# Mutating a minibinder against a bacterial PIN domain protein

The starting design was a 64-residue helical minibinder lying across a mostly helical face of a bacterial PIN domain-containing protein.

Target sequence: MIKQRIVIDTNCFVSRLLTPKSITSQAVRYAFDHHHILVSSETLTELERVLSRKKFDNYVSLENRQKLILYLKSIAEMVDVLNPVQVCRDAKDDKFISLAIDGSANLIITGDEDLLVLNSYQNIHIVSPNNFLAQIKLEQ

Starting binder: MSYEEELKKFLEELTPEERERVLKVLAEIVSPSQSEPEKKLLLMFAAMMAGVGEKFDEFMERNQ

The two are predicted to dock like this:
């Protein structure tokens, strides 16, 4: 299996915390085990903001959520996005496309219909967590 | 199973290199003051970040 360069949507990432047995969580776990994960300052800022919400207090303390983000920064490849694009129906989603382009990603894993409707962009495939795992099962 | 039992048994299934990676992550994110459920959840993250998330999920299936 060729190691791919993958962007993970913020909501997919937090599923490891909120729903650890879900299909989305399994997809994220597989991506971390087998592939190269990309992040940008923009996607990390969104993750920090989402993880600062009070609803996560029931799962992991704020201090430890911050430690998880710091460790993610240490193992993922930080991409400096120099050429942001405007392609999504919801402009807040453009950060994932911009990261994928400048980071030379193969794949974006997302449950967001505004991203999924693109299907692909400049040879970057945009897939749901379920379709990501289904493709892996076919290759095994 | 307690966090300490779960961790000990899980580490026995890993190579020395994998074990070192998991322990490095745990040293950064787990502390004695955390609750047992929080430590167990952080162990799952540590396994994923160390690249052995699949081994951890299989371990949990066998020990549930």
């Amino acid at each position: 299996m060729i190691k791919q360069r993958i962007v993970i949507d913020t909501n997919c990432f937090v599923s490891r915390l909120l729903t650890p047995k879900s299909i989305t969580s399994q997809a994220v776990r597989y991506a971390f085990d087998h592939h190269h994960i990309l992040v940008s300052s923009e996607t990390l800022t969104e993750l920090e903001r989402v993880l600062s919400r009070k609803k996560f207090d029931n799962y992991v303390s704020l201090e430890n959520r911050q430690k998880l983000i710091l460790y993610l920064k240490s193992i993922a490849e930080m991409v400096d996005v120099l050429n942001p694009v405007q392609v999504c129906r919801d402009a807040k989603d453009d950060k994932f496309i911009s990261l994928a382009i400048d980071g030379s990603a193969n794949l974006i894993i997302t449950g967001d219909e505004d991203l999924l409707v693109l299907n692909s962009y400049q040879n970057i495939h945009i897939v749901s967590p379920n379709n990501f795992l289904a493709q892996i099962k076919l290759e095994q | 199973m307690s966090y300490e039992e779960e961790l000990k048994k899980f580490l026995e299934e890993l190579t020395p290199e994998e074990r070192e990676r998991v322990l490095k992550v745990l040293a950064e994110i787990v502390s004695p003051s955390q609750s047992e459920p929080e430590k167990k959840l952080l162990l799952m993250f540590a396994a994923m970040m160390a690249g052995v998330g699949e081994k951890f999920d299989e371990f949990m299936e066998r020990n549930q």

Binder helix 3 ran through the middle of the site, from target Val60 past Leu17 and Leu68 to Phe32. Helix 2 leaned on target Tyr71, while helix 4 met target Arg29 and Asp33. All structures and effects described here are model predictions, plausible but not verified by measurement.

Each step mutated the parent, meaning the best design so far. Mutated residues are always the binder's, and the partners they touch are the target's.

## The target's Ser61 loop and Tyr71 helix

Step 1 was E38M/V52A. Glu38 had hydrogen-bonded to target Ser61 and Asn64, and Val52 had a backbone hydrogen bond with Asp33. Predicted affinity turned out far lower. The model could not place the variant confidently, perhaps because methionine cannot reproduce the carboxylate's hydrogen bonds, though V52A may have contributed.

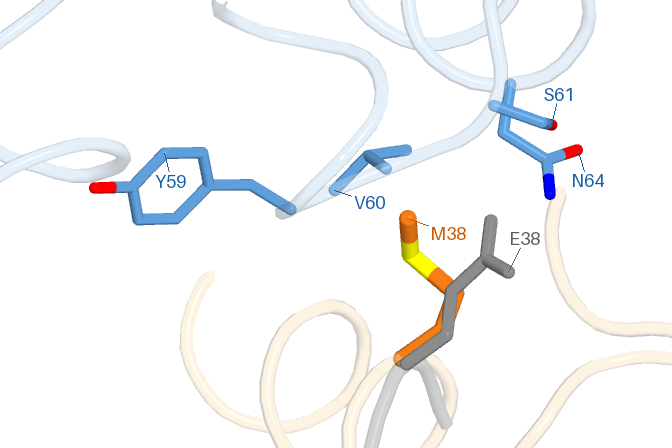
E38M laid onto the parent's pose, with the old side chain gray, the new one orange, and target Tyr59, Val60, Ser61 and Asn64 blue. Only one of the repeated predictions is pictured each time, with dashes for its possible hydrogen bonds; only those that persist from model to model count as bonds in the text.

Step 2 examined E28F, where Glu28 had rested against target Tyr71. Modelled binding was enhanced, and this became the parent. Phe28 reached Lys67 and Leu70 as well as Tyr71. A ring probably covers these largely nonpolar surfaces, including the lysine's carbon chain, better than a carboxylate that prefers water.

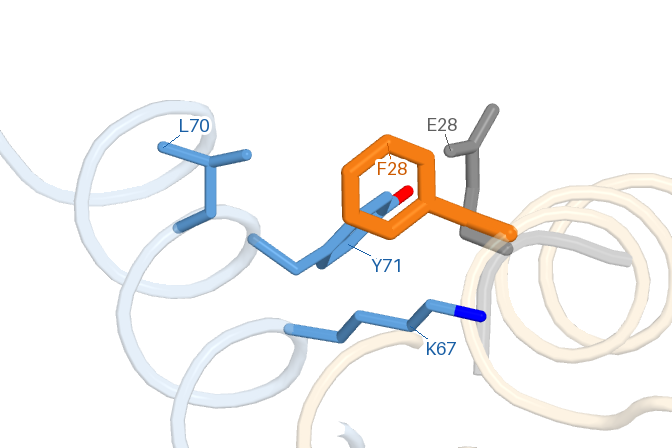
E28F beside target Lys67, Leu70 and Tyr71.

## The hydrophobic centre and the Asp33 edge

Step 3 introduced L41I/E54L. Leu41 had touched target Leu17, Tyr59 and Val60, while Glu54 had contacted Arg29 and His34 close to the negative Asp33. The target was predicted to find this a far tighter partner, and both mutations were kept. Ile41 let go of Leu17, Leu54 retained Arg29 and the backbone bond to Asp33, and binder Phe45 picked up Phe13. Relief of charge repulsion is a plausible explanation, but neither mutation was tested alone.

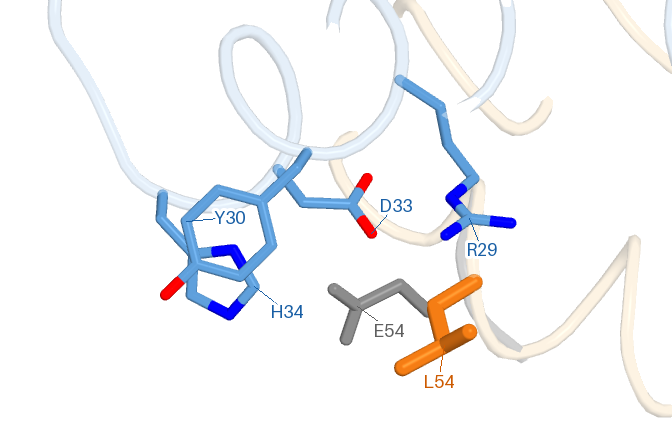
E54L near target Arg29, Asp33 and His34.

Step 4 was Q34A/F45I/M49F. Gln34 had hydrogen-bonded to target Asn64, Phe45 had covered Phe13, Arg16, Leu17 and Leu68, and Met49 had sat among Leu68, Tyr71, Leu72 and Ile75. The trio produced tighter computed binding and became the parent. Ala34 only grazed Asn64, which gained a backbone hydrogen bond with binder Ser31. Ile45 gave up Phe13, while Phe49 added Phe32. Shifting aromatic bulk from 45 to 49 may have improved the fit.

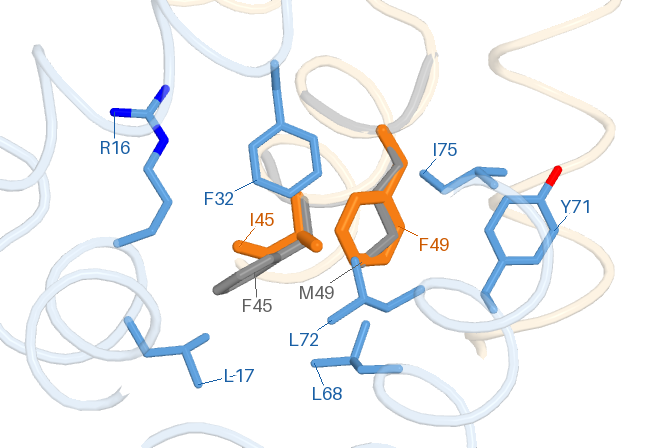
M49F and F45I among target Arg16, Leu17, Phe32, Leu68 and Tyr71.

Step 5 tried I41F/F49M. Ile41 had lain on target Tyr59 and Val60, and Phe49 in the pocket between Phe32 and the Tyr71 helix. In the model, this was a strongly affinity-reducing change. Phe41 gained Leu17, but Met49 lost Phe32, and binder Ile45 and Met48 lost Arg16 and Val28, respectively. Helix 3 may have seated less well.

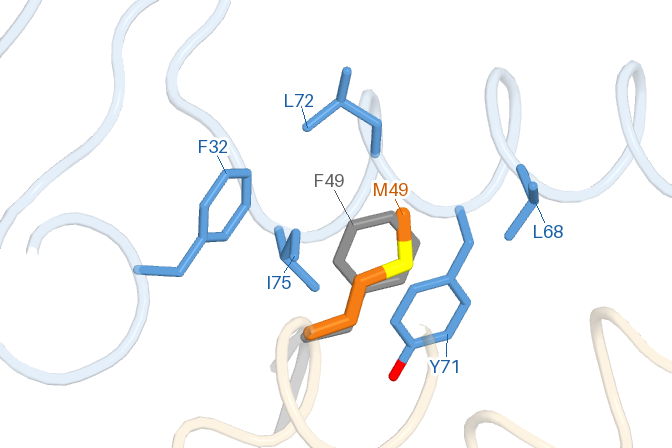
F49M with target Phe32, Leu68, Tyr71, Leu72 and Ile75.

Step 6 built F49W/Q64Y, changing the pocket residue and the terminal Gln64, which had brushed target Lys21. It was predicted to be much the weaker binder. Trp49 kept the same neighbours, Tyr64 found no lasting partner, and binder Val52 lost its backbone bond to Asp33. The larger ring possibly nudged the start of helix 4.

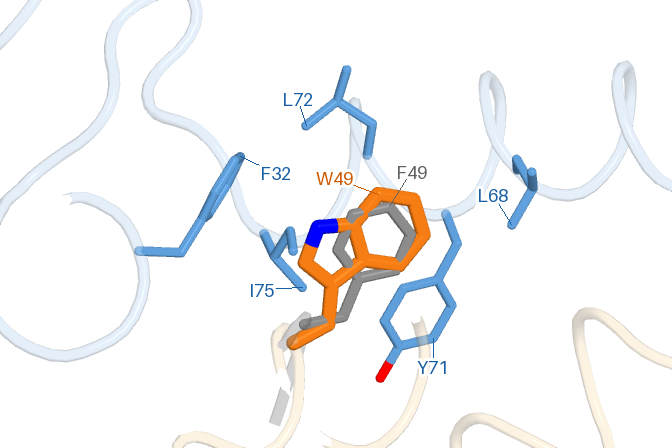
F49W amid target Phe32, Leu68 and Tyr71.

Step 7 was G51N, at a loop glycine that had skimmed target Phe32 and Asp33. Computed affinity came out far lower, and no reliable pose emerged. Such light contacts do not explain this, but the turn may need a backbone shape that glycine adopts most easily.

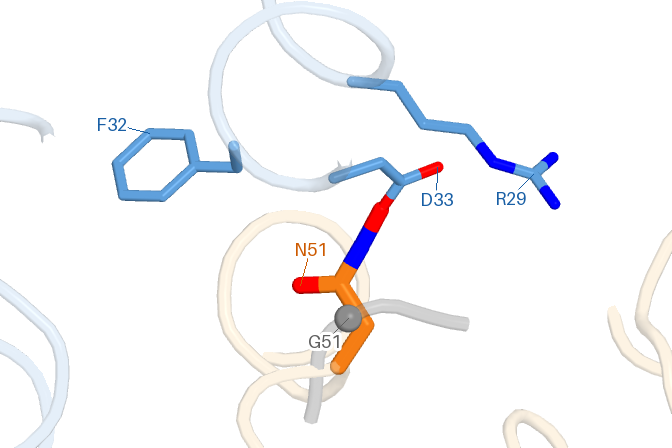
G51N near target Arg29, Phe32 and Asp33.

Step 8 examined F28L/F49I, replacing two rings that had both touched target Tyr71. Predicted binding was greatly diminished, with no dependable placement of the binder. Hydrophobicity alone was apparently insufficient at one or both positions.

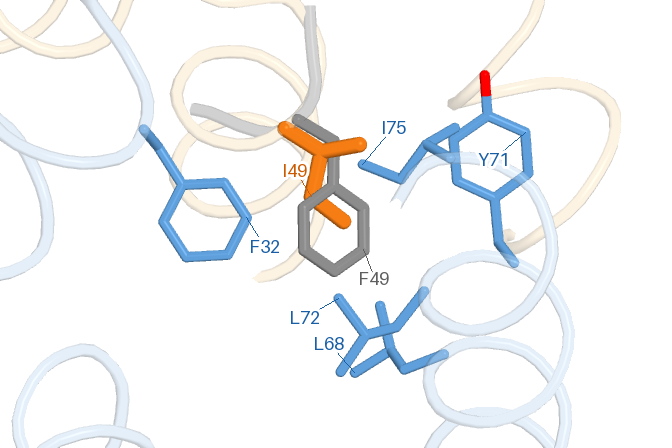
F49I with target Phe32, Tyr71 and Ile75.

Step 9 combined S31N/L42V/F49Y. Ser31 had hydrogen-bonded to target Asn64, Leu42 had touched Val60, Asn64 and Leu68, and Phe49 had filled the pocket. The target was expected to find this an essentially unchanged partner, so the parent stayed. Asn31 lost the bonds and Val42 kept only Val60, while Tyr49 added a hydrogen bond to the Leu68 backbone. These effects may have been small or offsetting.

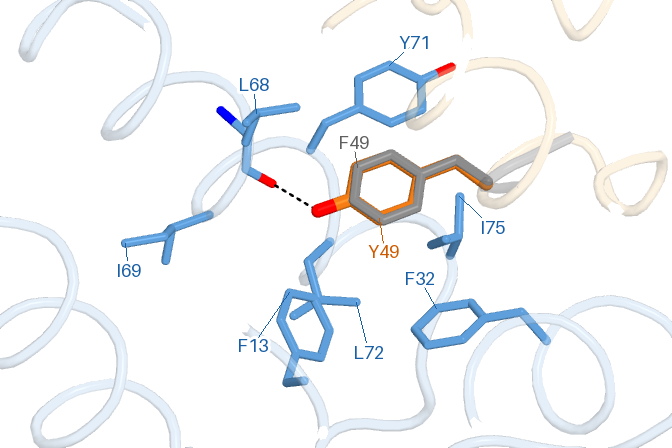
F49Y among target Phe13, Phe32, Leu68 and Ile69.

## Around target Asn64 and along binder helix 3

Step 10 was V30Q, at a loop residue that had hardly reached target Asn64 and Lys67. It produced practically unaltered modelled binding and was not kept. Gln30 merely brushed Asn64, suggesting a position that contributes little.

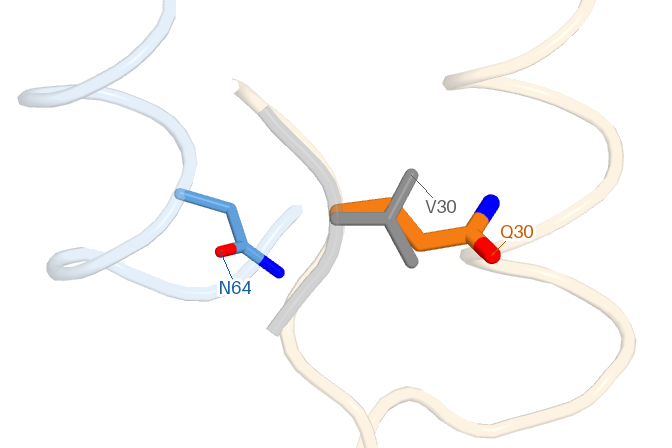
V30Q beside target Asn64.

Step 11 tried E38D/F49W. Glu38 had bonded to target Asn64 and to both the backbone and side chain of Ser61, with Phe49 in its usual pocket. The change was computed to reduce affinity sharply. Asp38 kept only the Ser61 backbone bond, Trp49 retained the pocket contacts, and binder Leu42 lost Val60. Aspartate was probably too short, although tryptophan had also featured in an earlier loss.

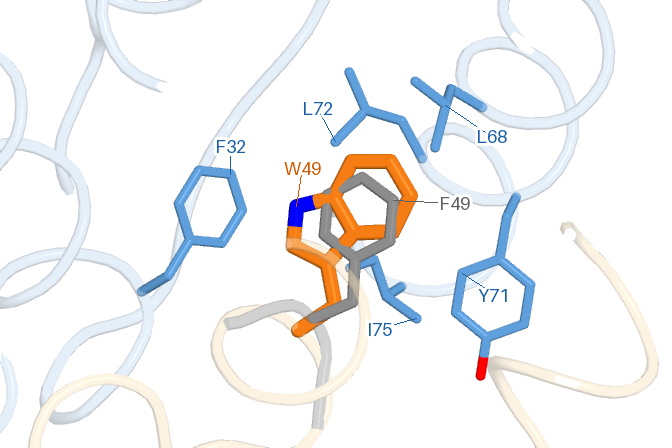
F49W against target Phe32, Leu72 and Ile75.

Step 12 made I45K, where Ile45 had nestled against target Arg16, Leu17 and Leu68. This was by far the weaker binder in the prediction, and its pose was uncertain. Burying a positive charge between leucines and beside an arginine was the likely cost.

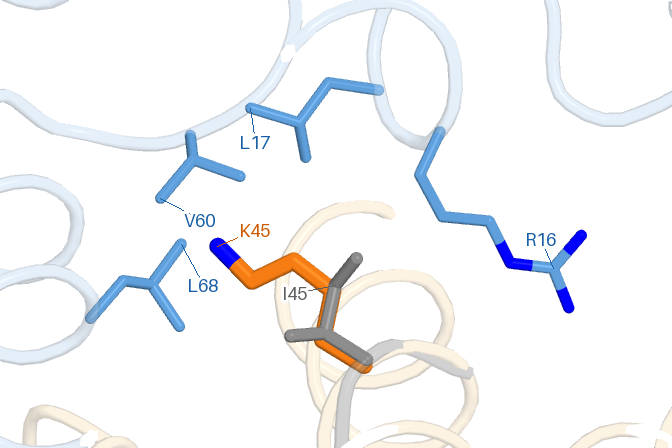
I45K laid onto the parent's pose, with target Arg16, Leu17, Val60 and Leu68.

Step 13 was A34R/E38H/I45V. Ala34 had grazed target Asn64, Glu38 had held Ser61 and Asn64, and Ile45 had touched Arg16 and both leucines. Predicted affinity turned out much lower. Arg34 had no stable partner, His38 moved to Asn58 and Tyr59, Val45 kept only Leu68, and binder Ser31 lost its bonds to Asn64. Both polar anchoring and central packing probably suffered.

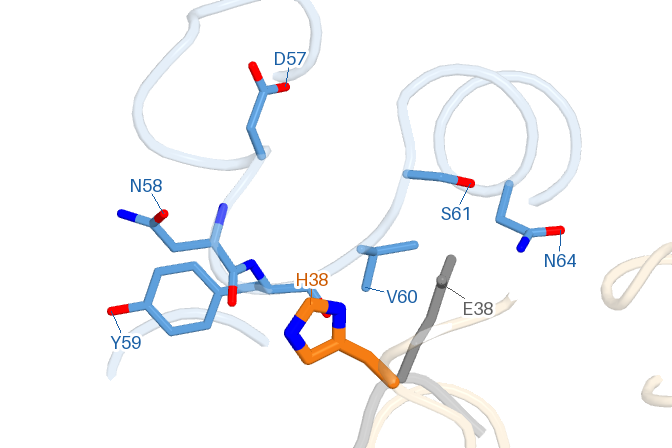
E38H near target Asn58, Tyr59, Ser61 and Asn64.

Step 14 examined F28Y/E38R. Phe28 had spanned target Lys67, Leu70 and Tyr71, and Glu38 had bridged Ser61 and Asn64. Modelled binding was severely diminished. Tyr28 retained only Tyr71, Arg38 turned to Tyr59 and the Asp57 backbone, and binder Ser31 again lost Asn64. Arginine's side chain donates hydrogen bonds, so it presumably could not replace an acceptor, though F28Y may share the blame.

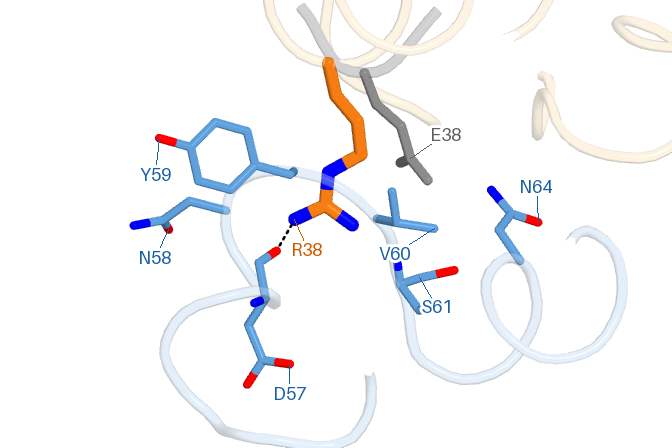
E38R near target Asp57, Tyr59, Ser61 and Asn64.

Step 15 introduced V25L/I29Q/I41L. Val25 had touched target Tyr71, Ile29 had met Leu68 and Tyr71, and Ile41 had covered Tyr59 and Val60. The target was predicted to find this a far looser partner. Leu25 kept Tyr71 and Leu41 regained Leu17, while Gln29 traded Leu68 for a backbone bond with Asn64, which binder Ser31 released. A polar group at 29 may suit this greasy patch poorly, but it was not tested separately.

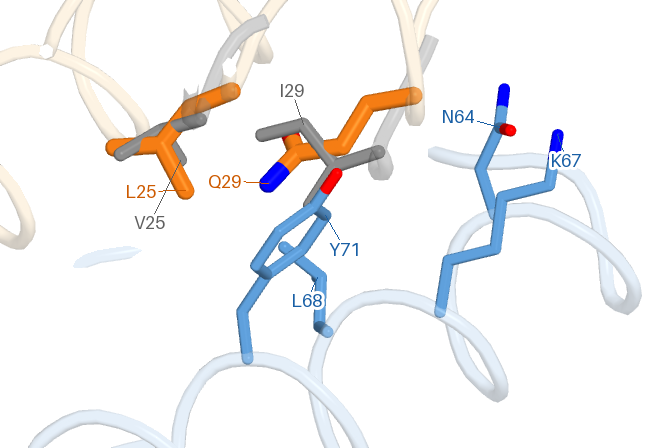
I29Q and V25L beside target Asn64, Lys67, Leu68 and Tyr71.

## The target's Arg29 and Phe32 helix

Step 16 was L54P/Q64R. Leu54 had lain on target Arg29 with a backbone bond to Asp33, and Gln64 had skimmed Lys21. The pair produced much weaker computed binding. Pro54 touched Asp33 without that bond, Arg64 found no steady contact, and binder Asp57 lost a salt bridge to Arg16. Proline's lack of a backbone NH is a likely cause.

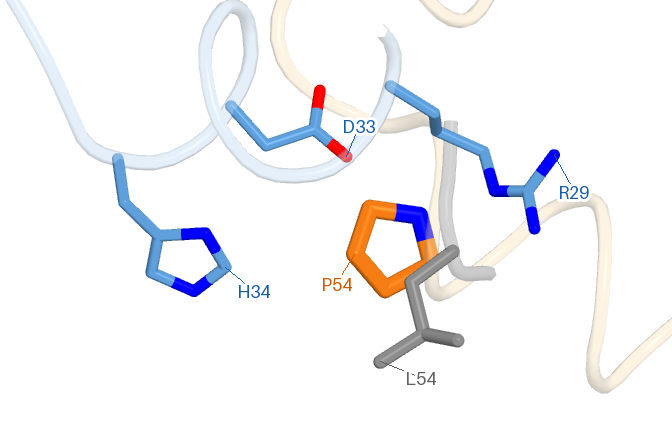
L54P with target Arg29, Asp33 and His34.

Step 17 tested F49Y alone, in the pocket lined by target Phe32 and Leu68. The model rated it roughly affinity-neutral, and the parent stayed. Tyr49 kept all the packing and again bonded to the Leu68 backbone, which perhaps just repaid the cost of taking its hydroxyl out of water.

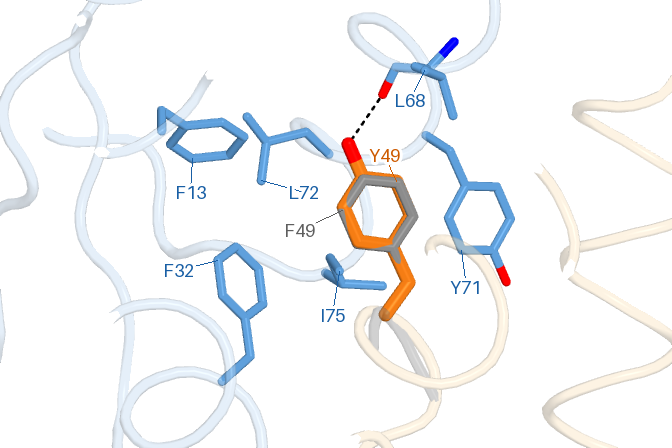
F49Y amid target Phe13, Phe32, Leu68 and Tyr71.

Step 18 built M48I, where Met48 had stretched across target Arg16, Val28, Arg29 and Phe32. It was predicted to be a much weaker binder. Ile48 missed Val28, and binder Ile45, Phe49 and Leu54 lost Arg16, Leu72 and Arg29, respectively. The shorter, branched side chain probably lacked the reach and disturbed its neighbours.

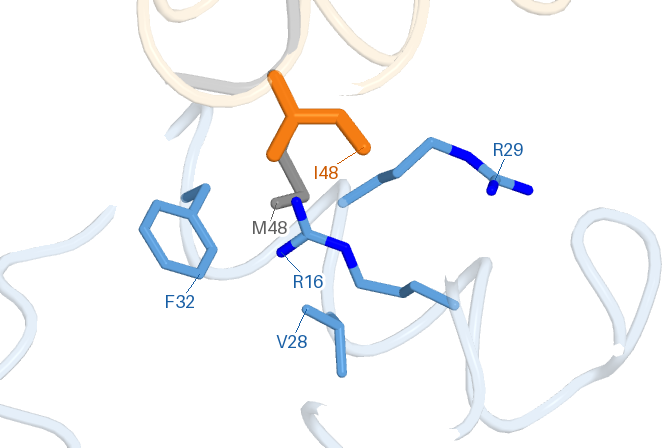
M48I against target Arg16, Val28, Arg29 and Phe32.

## The whole interface

The best design came from step 4 and carried E28F/Q34A/L41I/F45I/M49F/E54L. It was predicted to bind far better than the start.

Final binder: MSYEEELKKFLEELTPEERERVLKVLAFIVSPSASEPEKKILLMIAAMFAGVGLKFDEFMERNQ

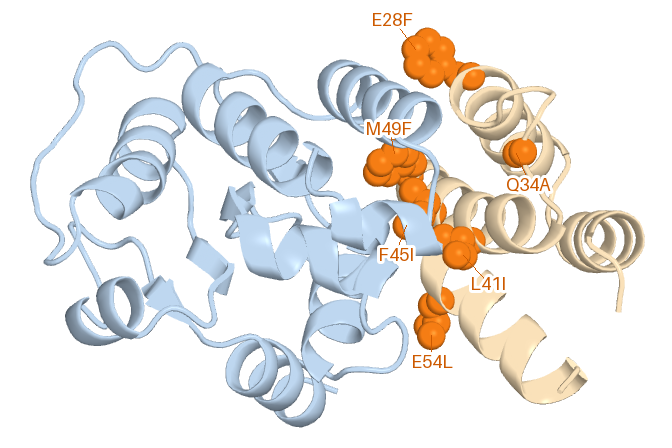
The final complex, with the target pale blue, the binder pale orange and the side chains that differ from the start as orange spheres.

The predictions favored a nonpolar binder core of Ile45, a long, flexible Met48, and Phe or Tyr at 49, flanked by Phe28, Ile29 and Ile41. At one edge they favored Glu38, hydrogen-bonded to target Ser61 and Asn64. At the other they favored Gly51 and an uncharged Leu54 with its backbone free to bond to target Asp33. Gln was tolerated at binder position 30.

The clearest things to avoid were Lys45, Ile48 and Asn51, each tested alone. With less certainty, because these came in combinations, the predictions also disfavored replacing Glu38, putting Trp or an aliphatic side chain at 49, and introducing Gln29 or Pro54.